The target was an MGH1-like glycoside hydrolase domain-containing protein from Bacillota.

Target sequence: MLGDPKLTTYIPEDIKNNLVSTLSSKRYLTEWGVATEAIDSPLYEDDAYWRGAIWGPTTLLLVGALEECEEIKLAEEIADKYCRLTSENGFAENFNAHTGEPLRDRSFAWTASSFLYLAAKLS

Starting minibinder: HHPSEGMSPAERREVLREAREVLDEIDALLAKMERHLDASMAELDRLIAENPDMDPQEIQERQGMILALALAIEYLRRQRARFARAIRRFAS

The predicted pose of the binder on its target:
């Protein structure tokens, strides 16, 4: 029913260390946030939805998830970058990982920040 | 006081309509994230099969991003469940 004792509290330590190491890497953690593909990868594409661009919704969800895993310093670093990104460039579905420039529709209504804000207000 | 106290029936219906639209938006986002997770796992499998001498560190980093996305998906599922319960309590 309520669930399961949080998936994040059951993450084996070596698995958690792997994801933290990856998210802290300069290949993925840019000045503007977490890229969805390594920025030096031949698979990286500036404007591809899944291959390098910074996700708006995923970033906020990652911050929340990292806080639940007690990875507070990394969560704060990613949140600070996201706050700078959105204050300078507005909300968008995706952002260019090298420049922070918004990609796709800037008025996209499902941006995770809007969702989390509403969810918190209703709770 | 109850949050809905003093709310007209029309206002109450509008809040419920907006809240249900948010659930639909969450479901659309989950579907996109799940497709991305599936694609990322399939791509890593393909890369390993095509490159049997692939650097183990590269494999580990790609697994880390897959795990980060899976964690974000699970977090969103839990937030959706909380929100859906709040909607049901508000509607009752």
């Amino acid at each position: 029913m309520l669930g399961d004792p949080k998936l994040t509290t059951y993450i084996p330590e070596d698995i958690k260390n792997n994801l933290v190491s990856t998210l802290s890497s300069k290949r993925y953690l840019t000045e503007w946030g977490v890229a969805t593909e390594a920025i030096d990868s031949p698979l990286y594409e500036d404007d591809a939805y899944w291959r390098g661009a910074i996700w708006g919704p995923t970033t906020l969800l990652l911050v929340g998830a990292l806080e639940e895993c007690e990875e507070i310093k990394l969560a704060e670093e990613i949140a600070d970058k996201y706050c700078r990104l959105t204050s300078e460039n507005g909300f968008a579905e995706n952002f260019n990982a090298h420049t922070g420039e918004p990609l796709r529709d800037r008025s996209f209504a499902w941006t995770a920040s809007s969702f989390l804000y509403l969810a918190a207000k209703l709770s | 006081h109850h949050p809905s106290e003093g709310m007209s029936p029309a206002e109450r219906r509008e809040v419920l309509r907006e809240a249900r639209e948010v659930l639909d938006e969450i479901d659309a986002l989950l579907a996109k994230m799940e497709r991305h997770l599936d694609a990322s796992m399939a791509e890593l499998d393909r890369l390993i099969a095509e490159n049997p001498d692939m650097d183990p560190q590269e494999i580990q980093e790609r697994q880390g991003m897959i795990l980060a996305l899976a964690l974000a998906i699970e977090y969103l599922r839990r937030q959706r469940a909380r929100f859906a319960r709040a909607i049901r309590r508000f509607a009752s």

All structures and outcomes here were computed rather than measured, so each judgement of binding is a prediction from a modelled interface.

## Step 1: E43L

E43L was level with the starting design by the score and was not kept. On the binder's first helix, E43 had formed a salt bridge with target R51, whereas leucine only grazed target L43 and R51. The bridge therefore seemed dispensable.

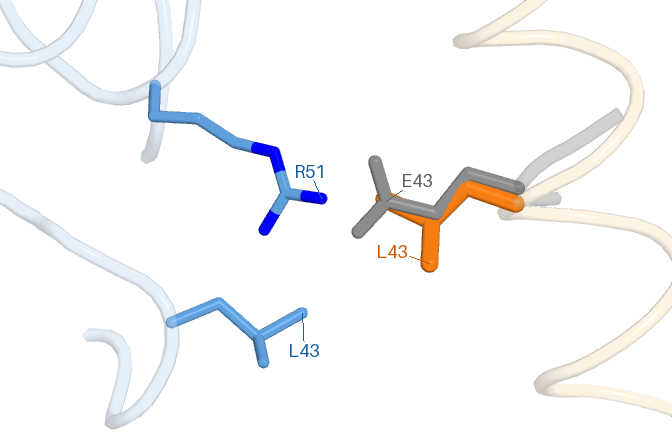
E43L beside target L43 and R51, with the old side chain gray, the new one orange and target residues blue. Each close-up shows one of several predicted models, with close polar atoms joined by dashes; the text goes by what most predictions agree on, which may be fewer bonds.

## Step 2: L71S

L71S was far inferior by the score. On the binder's second helix, L71 had rested against target A65 and C69, and with serine no reliable complex was predicted. A small polar group probably could not replace that hydrophobic packing.

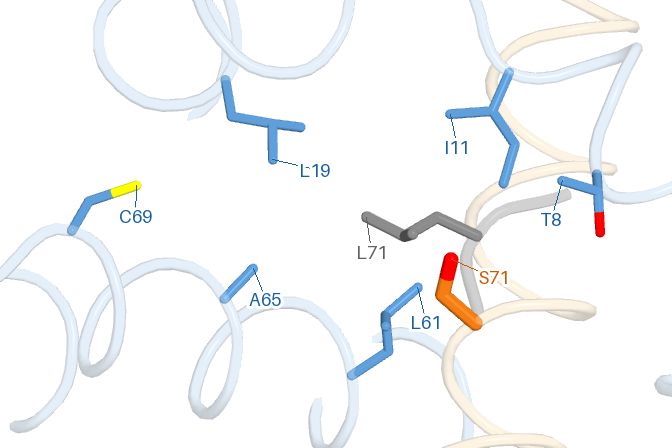
L71S with target T8, I11, L19, L61, A65 and C69.

## Step 3: A68L

By the score, A68L fell far below the running best. Binder A68, also on the second helix, had touched target L23. The leucine variant could not be placed with confidence, suggesting too little room for a larger side chain.

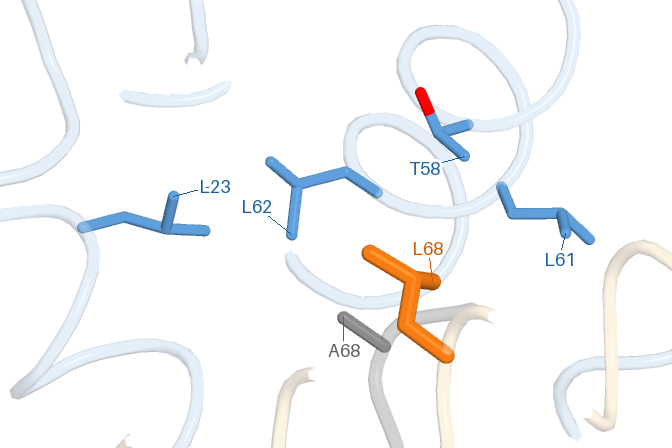
A68L with target L23, T58, L61 and L62.

## Step 4: Q60G

Q60G proved far inferior by the score. Binder Q60 had lain against target N18 and made a backbone hydrogen bond with it. Glycine left the binding mode uncertain, perhaps because it removed side-chain packing and loosened the second helix.

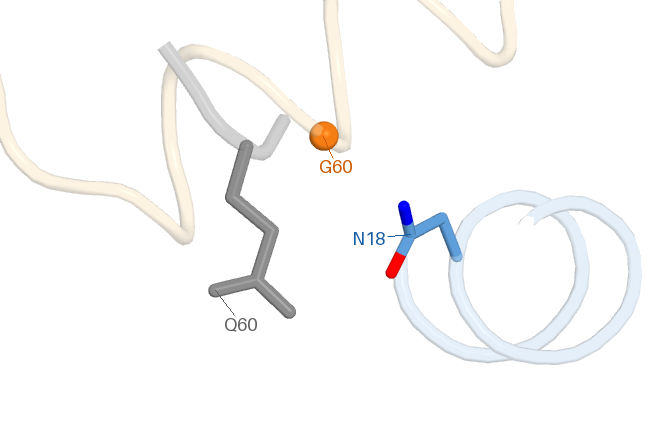
Q60G beside target N18.

## Step 5: G64A

G64A was far superior by the score and became the running best. Binder G64 had only brushed target N18, L19 and T22, but alanine sat against N18 and T22. Binder E61 also reached T22, while binder L67 lost target I15 and binder L71 lost target A65 and C69. The added methyl group plausibly filled a small gap and steadied the helix.

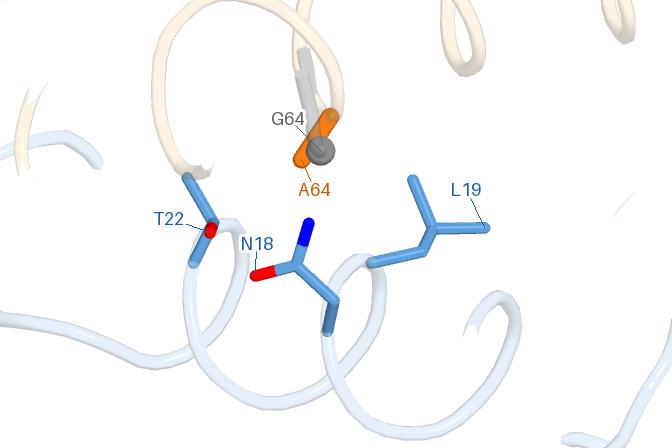
G64A with target N18, L19 and T22.

## Step 6: E61M+A72M+Q79N

E61M+A72M+Q79N ranked far inferior by the score, with no dependable pose. Binder E61 had contacted target T22 and Y28 and paired with R27, while binder A72 and Q79 had met target L61 and F115, respectively. Lost charge, added bulk or shortened reach could each have been responsible.

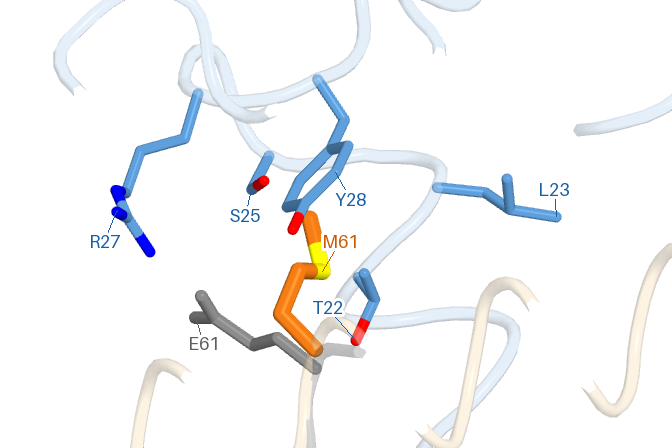
E61M, with the variant laid onto the earlier design's pose, among target T22, L23, S25, R27 and Y28.

## Step 7: L29M+E43L+L67R

The score rated L29M+E43L+L67R far inferior. Binder M29 kept leucine's contact with target F108 and added P57 and T111, and binder R67 kept target L19 and added I15. The bridge to target R51 disappeared, as did binder L69's contact with target W55. Placing a charge against hydrophobic residues may have been costly, but L67R was not tested alone.

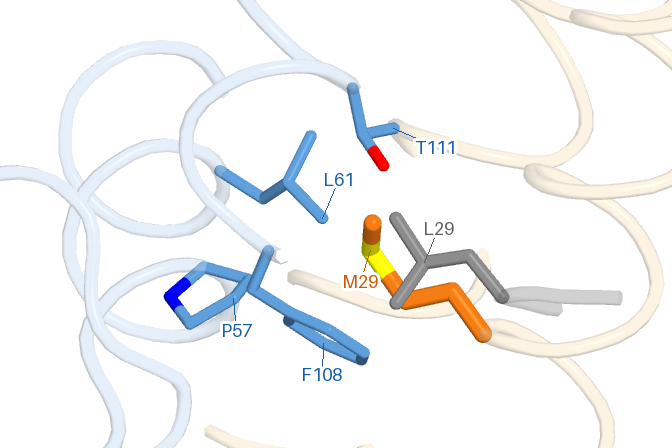
L29M with target P57, L61, F108 and T111.

## Step 8: E43K+L69V+Y75T

E43K+L69V+Y75T was far inferior by the score and yielded no credible complex. Binder E43 had paired with target R51, binder L69 had met target W55, and binder Y75 had covered target L61, G64, A65 and E68. Charge repulsion and the two smaller side chains were all plausible causes.

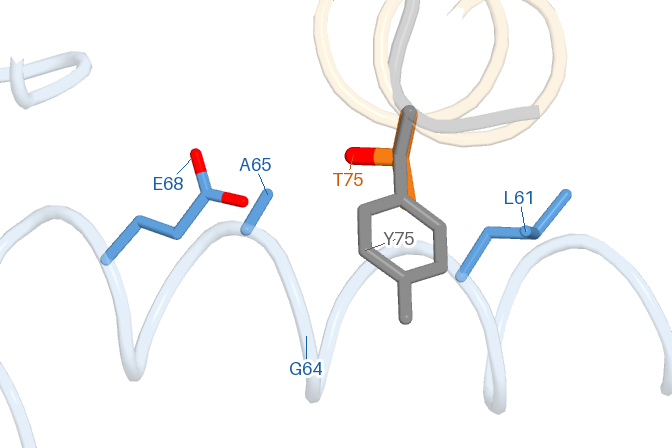
Y75T with target L61, G64, A65 and E68.

## Step 9: V15T+E43L+E74N

V15T+E43L+E74N was superior by the score, and all three swaps entered the running best. Binder V15 had skimmed target K121 and L122, whereas threonine lay against K121 and hydrogen-bonded to it. Binder position 43 gave up its bridge to target R51, and position 74 stayed marginally in touch with target L7. The new bond may have helped, although no variant isolated it.

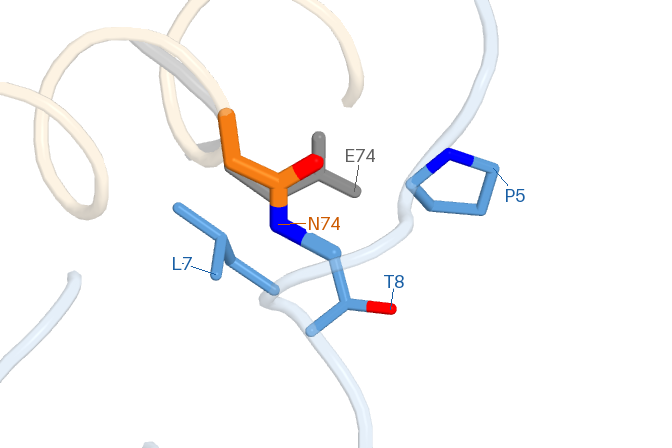
E74N with target P5, L7 and T8.

## Step 10: A68V

A68V came out far inferior by the score. In the running best, binder A68 only grazed target L19 and L62. Valine engaged L62, but binder M65, L69 and A72 lost target L23, W55 and L61, respectively. As with leucine, the extra bulk apparently kept the helix from seating closely.

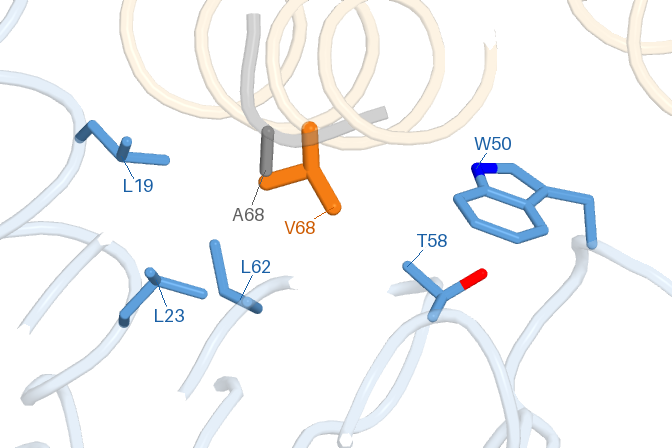
A68V with target L19, L23, W50, T58 and L62.

## Step 11: A64E

By the score, A64E was far inferior. Binder A64 had nestled against target N18 and T22, while glutamate contacted N18 and L19 and hydrogen-bonded to T22. On the first helix, binder V22 lost target F115 and L118, and binder E25 lost its hydrogen bond to target T111. The site seemed to suit a methyl group better than a long, charged chain.

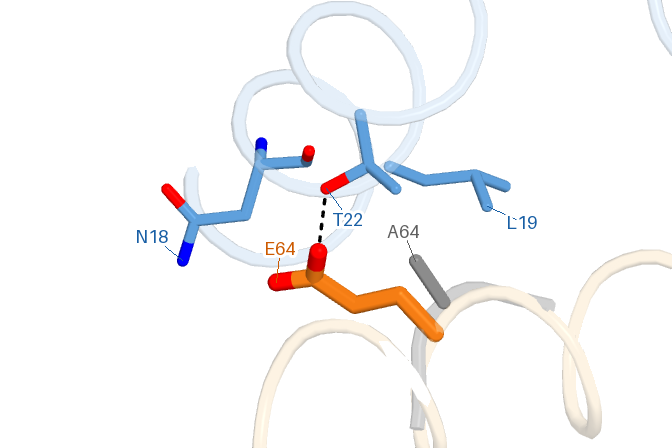
A64E with target N18, L19 and T22.

## Step 12: L47M

L47M left the score essentially unchanged and was not adopted. Binder L47 had touched target L43, but methionine found no lasting partner, and binder K32 lost target F108. These contacts appeared to contribute little.

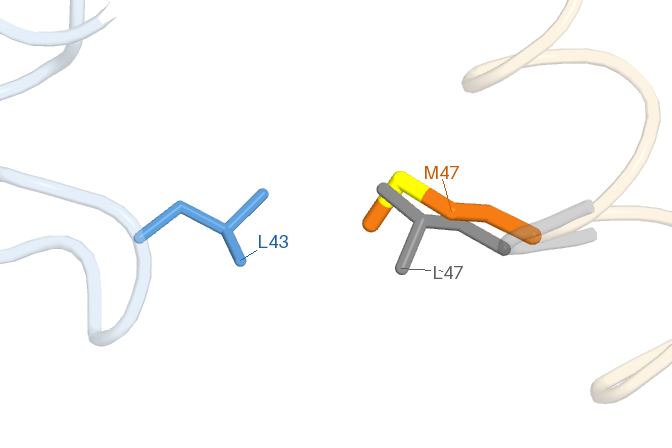
L47M beside target L43.

## Step 13: L71A

The score placed L71A as far inferior. Binder L71 had by then settled against target I11, whereas alanine merely brushed target A65. Together with the serine result, this implied a need for hydrophobic bulk here, beyond simply avoiding polarity.

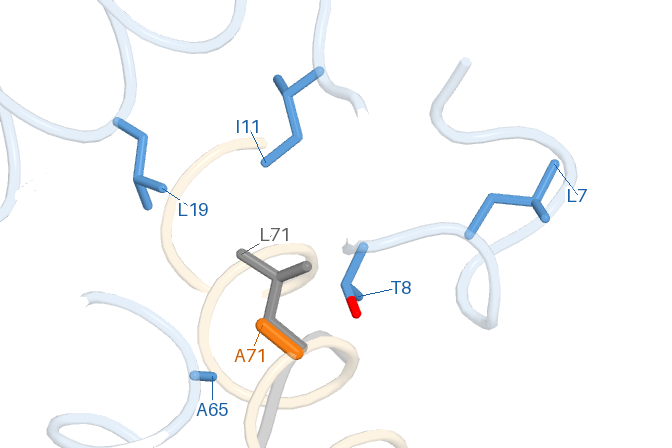
L71A with target L7, T8, I11, L19 and A65.

## Step 14: L47F+A68V+F83A

L47F+A68V+F83A was far inferior by the score. Binder F47 retained target L43 and binder V68 engaged target L62, but alanine gave up binder F83's contacts with target F115, L118, A119 and L122. The binder shifted, its first helix gaining target W110 and R51 while losing F115, L118 and T111 at positions 22 and 25. Since A68V alone had been very damaging, the cost of F83A remained unknown.

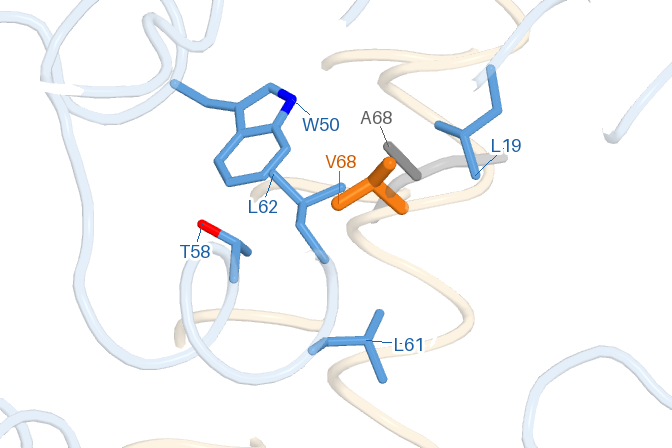
A68V with target L19, W50, T58, L61 and L62.

## Step 15: L43F

L43F was inferior by the score. Phenylalanine made fuller contact with target L43 and R51 than the binder's leucine had, so the contacts did not explain the decline.

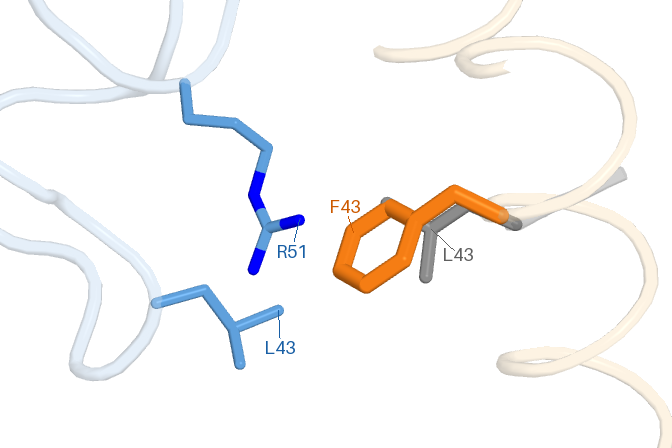
L43F with target L43 and R51.

## Step 16: L43F+L71I+Y75R

By the score, L43F+L71I+Y75R was far inferior, and its placement was unresolved. Binder L71 had met target I11, and binder Y75 had spanned target L61, G64, A65 and E68. Because L43F alone cost less, the reshaped side chain at 71, the loss of the ring at 75, or both probably added to the damage.

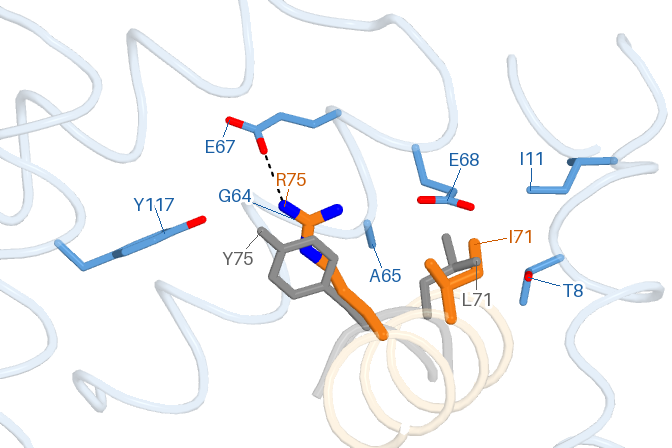
Y75R and L71I with target T8, I11, G64, A65, E67, E68 and Y117.

## Step 17: I26Q

I26Q proved inferior by the score. Binder I26 had leaned on target F115, whereas glutamine held no persistent contact. The first helix gained target W55, P57 and T36 through binder L29 and H36, but lost contacts with target L118, T111 and Y49. A polar amide was presumably a poor partner for the aromatic ring of F115.

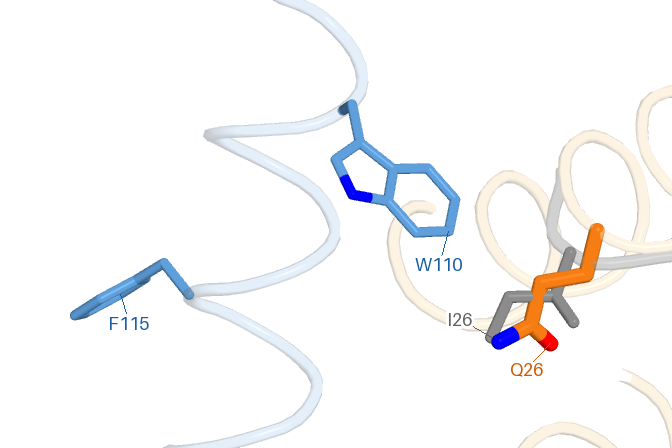
I26Q with target W110 and F115.

## Step 18: A72Q

The score judged A72Q far inferior. Binder A72 had sat against target L61, and glutamine gave no trustworthy pose. The site probably required a small side chain, consistent with the earlier variant containing A72M.

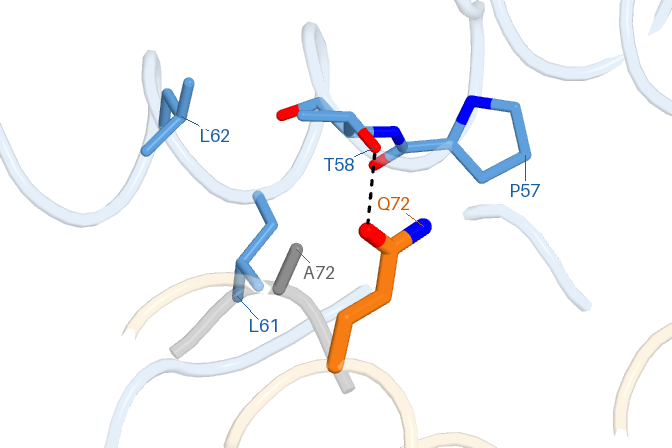
A72Q with target P57, T58, L61 and L62.

## Step 19: L29W

L29W was superior by the score and became the running best. Binder L29 had contacted target F108. Tryptophan kept that contact, added target P57 and L61, and hydrogen-bonded to target T58, although binder K32 lost F108. The indole plausibly suited this site by offering both a broad nonpolar face and a hydrogen-bond donor.

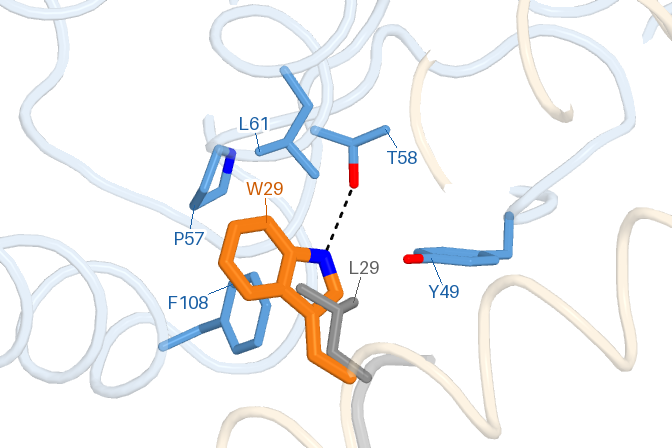
L29W with target Y49, P57, T58, L61 and F108.

## What the predictions favored

The best design overall carried V15T+L29W+E43L+G64A+E74N. It was far superior to the start by the score, and its interface was predicted with confidence.

Final minibinder: HHPSEGMSPAERRETLREAREVLDEIDAWLAKMERHLDASMALLDRLIAENPDMDPQEIQERQAMILALALAINYLRRQRARFARAIRRFAS

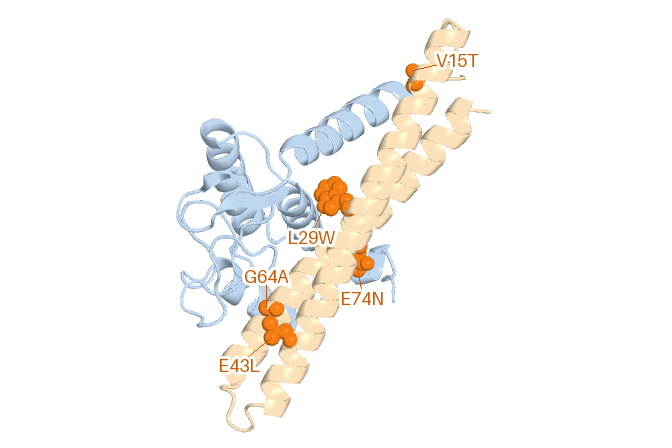
The whole final complex, with the target pale blue, the binder pale orange and side chains that differ from the start as orange spheres.

On the binder's second helix, the predictions favored alanine at 64, against target N18 and T22, and at 68 and 72, near target L62 and L61. They also favored keeping L71 against target I11 and Q60 against target N18. On the first helix, they favored tryptophan at 29, among target P57, T58, L61 and F108, and hydrophobic I26 against target F115.

Binder Y75 and F83 supplied aromatic packing, and binder K32, E61, R62 and R78 formed salt bridges with target E93, R27, E37 and E68, respectively, though none was tested alone. Binder positions 43 and 47 tolerated leucine and methionine, respectively.

The changes to avoid were glycine at 60 or 64, glutamate at 64, added bulk at 68 or 72, a small residue at 71, glutamine at 26 and phenylalanine at 43. Overall, the predictions favored small side chains where the second helix lay close to the target, and large hydrophobic ones where the surface appeared to leave room.